# Exploring a minibinder for a BsuPI-related protein

The target is a BsuPI-related putative proteinase inhibitor from Ectobacillus, possibly one domain of it.

Target sequence: MYTFEVEARPQGSQLEVRLILTNTSENRLIMTFPSSQQFEVIISAKERQVYKYSADKMFSQALTKVELEPGETKVWKAVWKYDIPGAKEKSYKVLAELQPIEVNDESVKSGIFQKVLLVGGAKQEQ

Starting 64-residue minibinder: MLSIKEVMELADRVLEVLEEKGIYGYSTDAENNDDGSVIWYIEDEDDNRYIVYAYKDEIIVEKQ

Folding the sequences together gives this model.
């Protein structure tokens, strides 16, 4: 078995999102991905997307794999650097997902590698 | 279990409730449960901790 956790942490003028997978089983965990893109992070304010990890990147379309020994942890990370006025004052939703097609040669059920997190804005005192 | 679209819509309502209560914080964990409930664990900059429980039309915010 495994645990999947997602953290969204403000760090000054940026937001760091970490997707964390730990193999809690006694057997090797093998994840197969359909491309070199293994994860996605989308940040939105209400209905407006303000960040997408993959938007400025190129990925090979070759299968890739991640292998975790028992007890091993892997972290994927995305960083959104605030670059517009008022970004810190707004609230955001963070959708984070891993995108494997197989885990230990079995197809992945939709939704098990997805989480939605909340990031509240700073109180406006002006 | 709510779909991602449903969780995203619920998250917007939760953020509005948190803002109305003056709570400005970040998720340290989240659960999308099989029974249709969603739980967010929130921490603010003053180390206050909250649990947000959302089920159907109810949103309950509890300070720890």

All structures and changes in binding described here are computed predictions, not measurements.

## 1. A11E

What happens when binder Ala11, in the first helix, becomes glutamate?

Result: A11E is predicted to impair binding severely. Ala11 rests against target Lys93, so an acid might seem a natural partner, but the variant cannot be placed reliably on the target. The site may have too little room for a longer side chain. The starting design remains the incumbent, the best design so far.

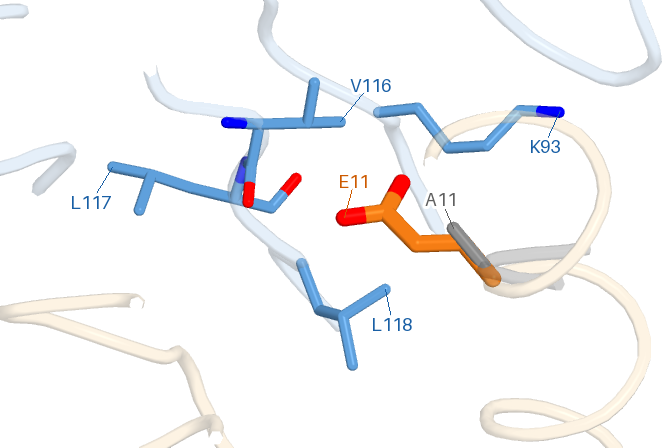
A11E is shown near target Lys93, Val116 and Leu118, with the old side chain gray, the new one orange and target residues blue. Throughout, dashed lines are the polar contacts of just the one model drawn; some don't hold up in repeat predictions, and the text doesn't count them.

## 2. G25I

How does isoleucine fare in place of the binder's loop residue Gly25?

Result: Predicted binding is essentially unchanged, and G25I is not kept. Ile25 preserves the backbone hydrogen bond with target Gly120 and adds packing on Leu118 and Val119. However, binder Tyr24 leaves target Ala122, and binder Ser27 loses a hydrogen bond to the Leu118 backbone. Gains and losses may cancel.

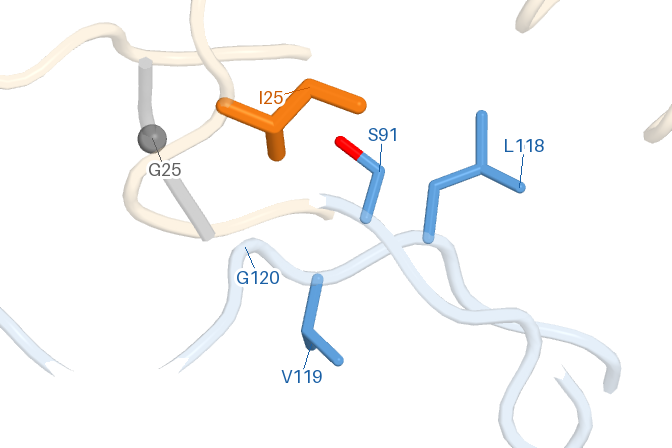
G25I is shown with target Leu118, Val119 and Gly120.

## 3. Y24V and Y26Q

What if the binder's loop residue Tyr24 becomes valine and its strand residue Tyr26 becomes glutamine?

Result: The pair is predicted to impair binding and is dropped. Tyr24 lies against target Gly121, Ala122 and Lys123, whereas the shorter valine only grazes Gln124. Gln26 still meets target Pro10 and Val119. Losing broad aromatic surfaces could be costly, but neither mutation can be blamed individually.

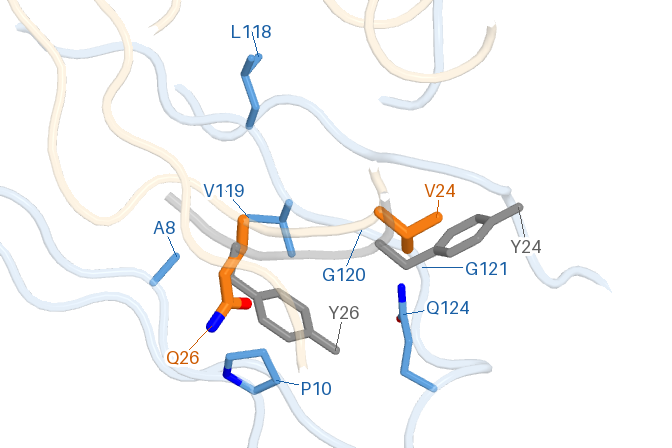
Y24V and Y26Q are shown with target Pro10, Val119, Gly121 and Gln124.

## 4. Y24I and A30I

What do isoleucines do at binder position 24 and at position 30 in the first strand?

Result: Together they are predicted to impair binding, so the incumbent stays. Ile24 trades the target's Gly121 to Lys123 stretch for Gly120. Ile30 packs against target Lys115, Val116 and Leu117, but the backbone hydrogen bond from Ala30 to Lys115 is gone. The added hydrophobic contact apparently fails to repay these losses.

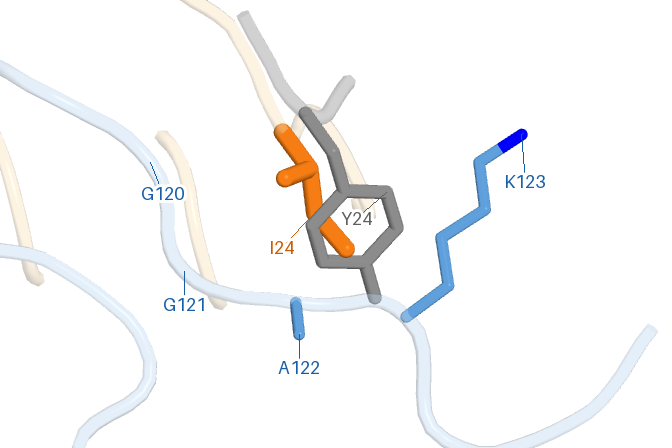
Y24I is shown with target Gly120, Gly121, Ala122 and Lys123.

## 5. L15F

How does the binder's helix respond when Leu15 becomes phenylalanine?

Result: L15F leaves predicted binding about where it was and is set aside. The ring retains leucine's contacts with target Ser91 and Leu118 and also reaches Tyr92 and Val119, while binder Tyr24 loses target Ala122. Either hydrophobic residue seems to fit, and touching more of the target brings no clear benefit.

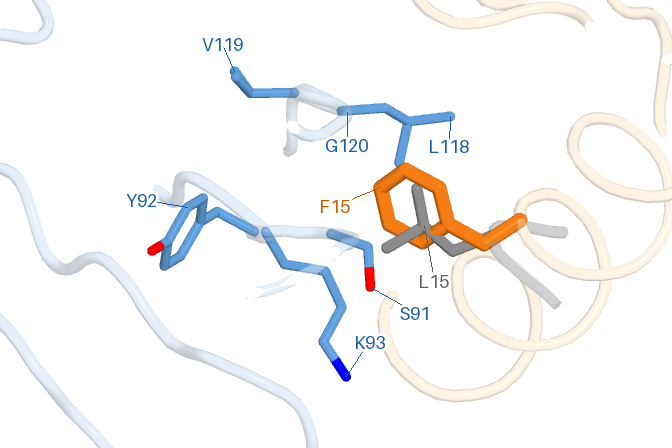
L15F is shown with target Ser91, Tyr92, Leu118 and Val119.

## 6. Y24F

What follows from removing the hydroxyl of binder Tyr24?

Result: No appreciable change in binding is predicted, and tyrosine stays. Phe24 only brushes target Gly121, giving up the closer packing along Gly121 to Lys123. This suggests that neither the hydroxyl nor those particular contacts are essential, at least while an aromatic ring remains.

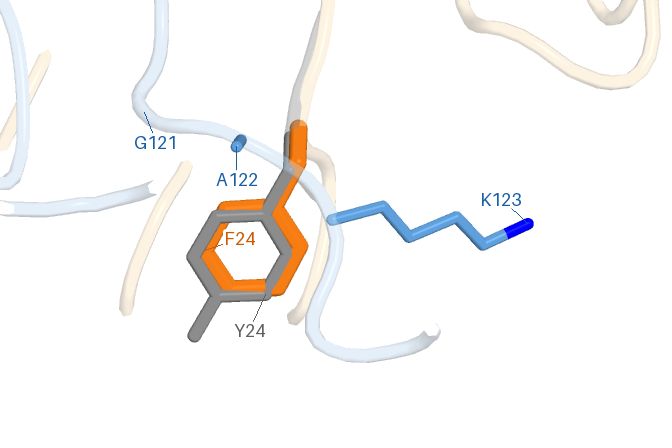
Y24F is shown with target Gly121, Ala122 and Lys123.

## 7. L18A and Y24F

What if Y24F is combined with alanine at the binder's helix residue Leu18?

Result: This variant is predicted to impair binding and is discarded. Phe24 now rests on target Lys123, while Ala18 loses leucine's faint contact with target Leu118. Because Y24F alone is neutral, suspicion falls on L18A. So marginal a contact explains little, and Leu18 may instead support the binder's own fold.

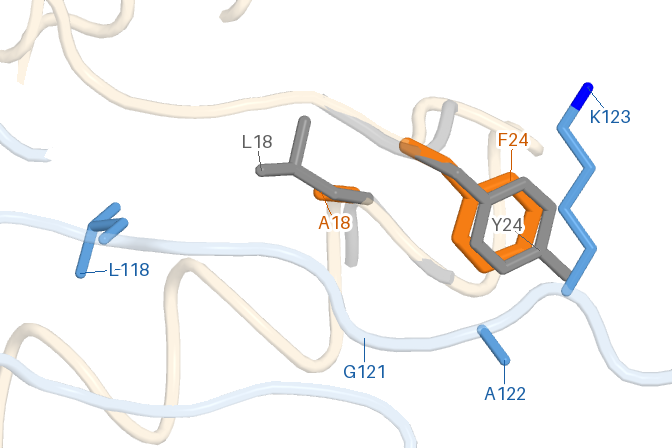
L18A and Y24F are shown with target Leu118 and Gly121 to Lys123.

## 8. D12E

What happens when the binder's helix residue Asp12 is lengthened to glutamate?

Result: D12E is predicted to improve binding, and this variant becomes the incumbent. Asp12 packs against target Lys93 and forms a salt bridge with it. Glu12 keeps the bridge, while its packing shifts to target Lys46. The extra methylene may position the charge better near these lysines, and glutamate also generally suits helices better than aspartate.

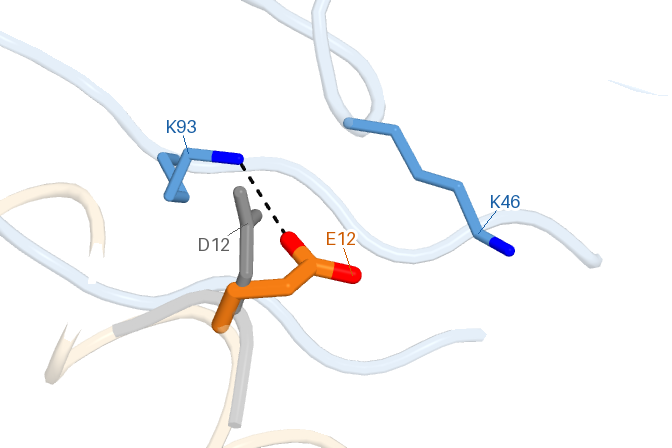
D12E is shown with target Lys46 and Lys93.

## 9. Y24I and T28I

With Glu12 in place, how do isoleucines fare at binder position 24 and strand position 28?

Result: The combination is predicted to impair binding and is not adopted. Position 24 moves from target Gly121 and Lys123 to Ala122 and Gln124. Like threonine, Ile28 only skims target Val6, Glu7 and Arg9, and binder Tyr26 loses a hydrogen bond to Arg9. Every variant lacking a ring at 24 has fared worse, though always with a second mutation.

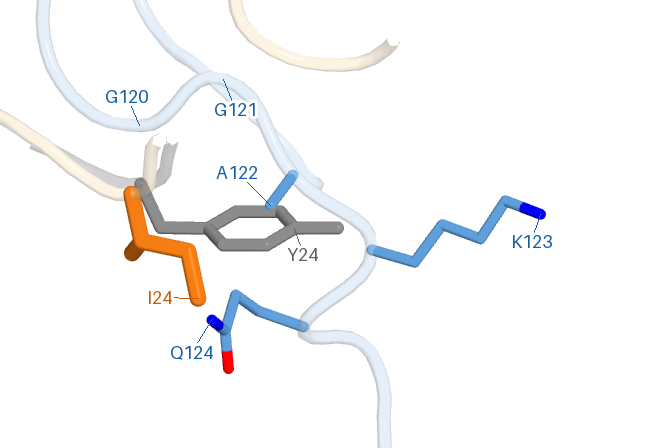
Y24I is shown with target Gly121, Ala122, Lys123 and Gln124.

## 10. A11L

What does leucine do in place of binder Ala11?

Result: A11L is predicted to impair binding sharply, so alanine stays. Leu11 keeps target Lys93 and reaches Leu118, but binder Val14 loses Leu118 and binder Glu12 loses target Lys46. A new salt bridge between binder Glu19 and target Lys90 does not compensate. With both a charged and a hydrophobic replacement faring badly, size is the likely problem.

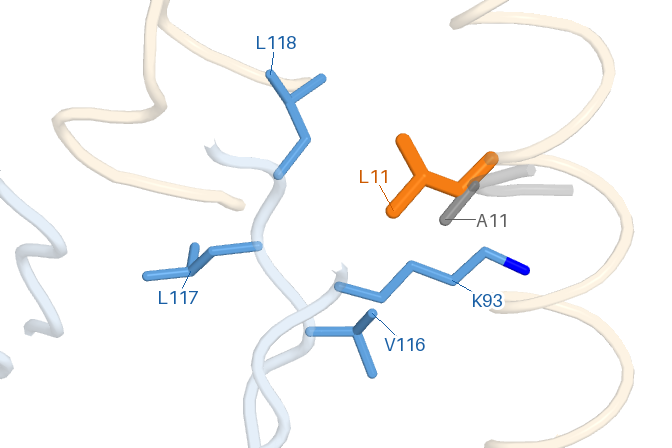
A11L is shown with target Lys93, Val116 and Leu118.

## 11. S27A

What if Ser27, in the binder's first strand, becomes alanine?

Result: Losing this hydroxyl is predicted to impair binding greatly, and serine is retained. Ala27 keeps the backbone pairing with target Leu118, but loses the side-chain hydrogen bond to that residue and the backbone bond with target Ala8. Binder Tyr26 also releases target Arg9. Since the side-chain bond vanishes harmlessly in G25I, the wider loss probably matters more.

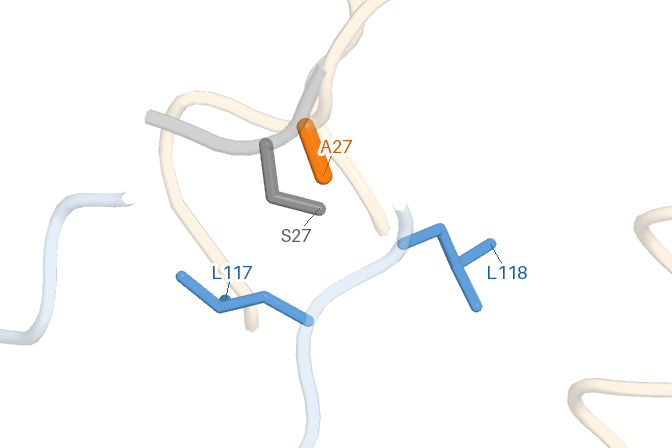
S27A is shown with target Leu117 and Leu118.

## 12. Y26I and W40L

How does the binder's sheet respond to isoleucine at Tyr26 and leucine at Trp40, in its second strand?

Result: These mutations are predicted to impair binding heavily, and both are dropped. Ile26 keeps target Pro10 and Val119 but loses Arg9. Leu40 still touches target Leu118, but cannot replace tryptophan's hydrogen bond to the Val116 backbone. Both aromatics combine packing with hydrogen bonding, so either loss could contribute.

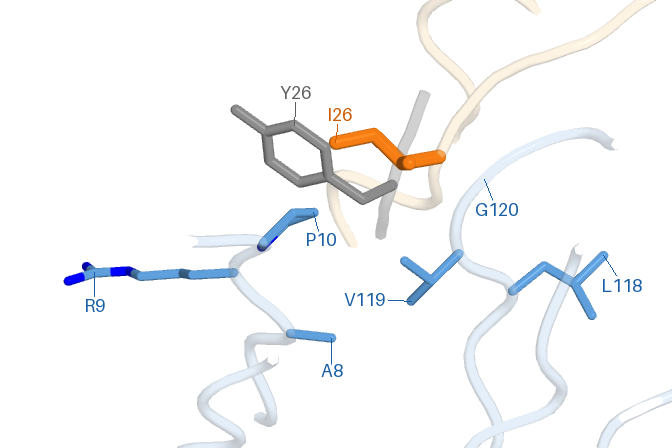
Y26I is shown with target Arg9, Pro10 and Val119.

## 13. M1L

What happens when the binder's first residue changes from methionine to leucine?

Result: M1L is predicted to impair binding, leaving the incumbent in place. Met1 touches target Gly111, whereas Leu1 has no lasting contact. Elsewhere, binder Glu19 gains a salt bridge with target Lys90. These peripheral changes do not clearly explain the outcome.

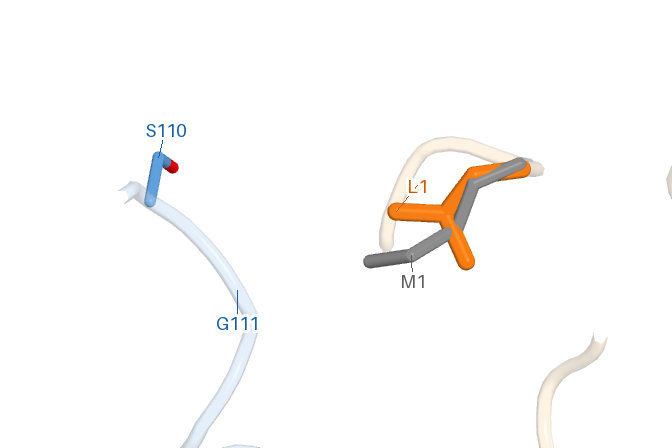
M1L is shown with target Ser110 and Gly111.

## 14. A30R and I42L

What if binder Ala30 becomes arginine and Ile42, in the second strand, becomes leucine?

Result: The pair is predicted to improve binding and joins Glu12 in the new incumbent. Yet Arg30 has no persistent target contact, giving up the backbone bond to Lys115, and Leu42 only grazes target Leu118, which isoleucine packed against.

The gains lie elsewhere. Binder Gly25 adds a backbone hydrogen bond with target Gly121, and binder Tyr26 leaves target Arg9 to pair with Gly120 and pack on Leu118. Binder Thr28 now hydrogen-bonds to Leu118, as Ser27 did before. The strand appears to have slid by one residue into a better pairing, though neither mutation can be credited alone.

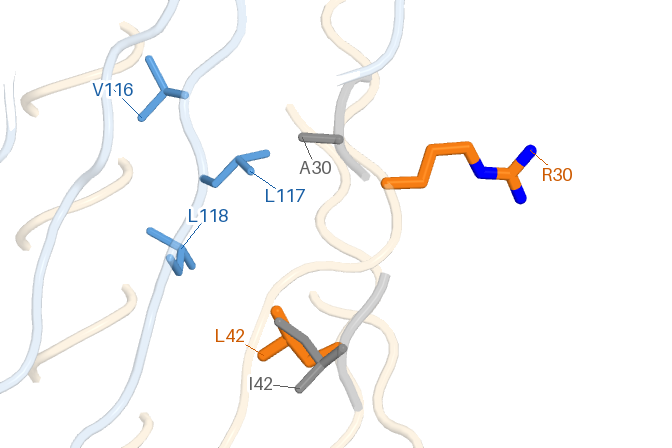
A30R and I42L are shown with target Val116, Leu117 and Leu118.

## 15. M1A

How does alanine fare in place of binder Met1?

Result: Binding is predicted to stay much the same, and methionine is kept. Ala1 loses target Gly111, while binder Glu12 picks up target Lys46. The Gly111 contact therefore looks dispensable and is unlikely to explain the M1L result by itself.

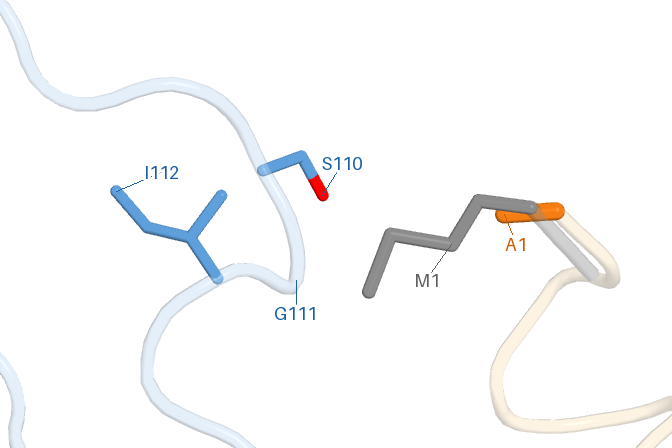
M1A is shown with target Ser110, Gly111 and Ile112.

## 16. G25A and Y26M

What follows when binder Gly25 becomes alanine and Tyr26 becomes methionine?

Result: The variant is predicted to impair binding drastically and is rejected. Ala25 keeps the backbone bond with target Gly120 but loses the one with Gly121. Met26 gives up Leu118 and Gly120, touching target Ala8, Pro10 and Val119. Binder Ser27 takes back the pairing with Leu118 from Thr28, suggesting that the strand has returned to its earlier alignment. The two mutations' shares are unknown.

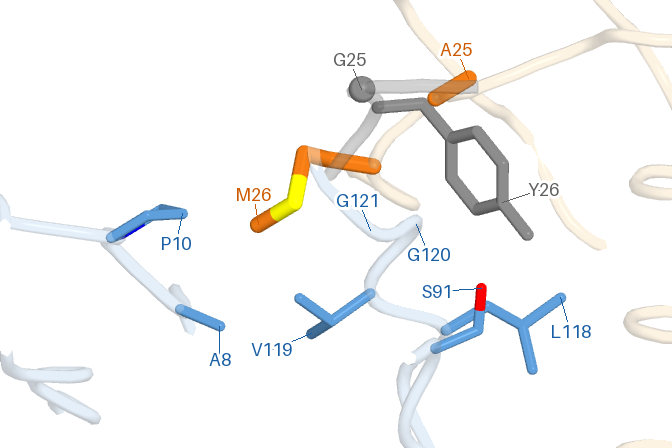
G25A and Y26M are shown with target Ala8, Pro10 and Leu118 to Gly121.

## What the predictions favor

The best design is variant 14, carrying D12E, A30R and I42L. It is predicted to bind far better than the start, with a confidently modelled interface.

Final sequence: MLSIKEVMELAERVLEVLEEKGIYGYSTDRENNDDGSVIWYLEDEDDNRYIVYAYKDEIIVEKQ

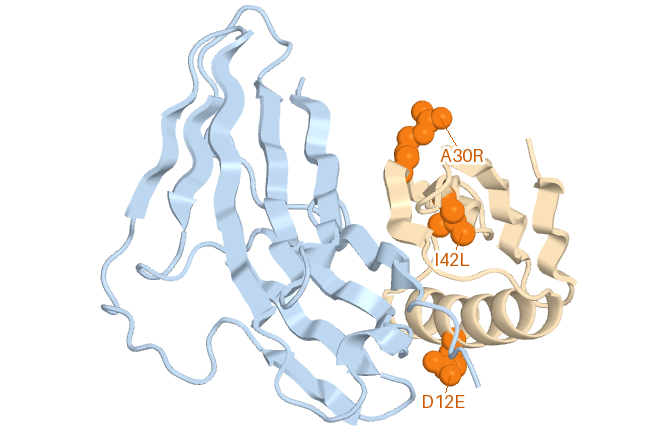
The final complex shows the target in pale blue and the binder in pale orange, with the D12E, A30R and I42L side chains as orange spheres.

The predictions favor a binder strand paired along target Lys115 to Gly121. Binder Gly25, Tyr26 and Thr28 supply backbone hydrogen bonds, Glu31 forms a salt bridge with target Lys115, and Trp40 bonds to the target's Val116 backbone while covering Leu118. Arg30 and Leu42 together seem to encourage this alignment.

On the binder's helix, the predictions favor hydrophobic side chains at 4, 7, 8, 14 and 15 against target Leu95, Val116 and Leu118, although only position 15 was varied. They also favor a small alanine at 11 and glutamate at 12, both facing target Lys93.

Avoid enlarging Ala11, trimming Leu18 or Ser27, or putting leucine at position 1. Be cautious about removing the rings at binder positions 24, 26 and 40, though that evidence comes only from paired mutations. Extra hydrophobic contact alone brings no predicted gain in these variants.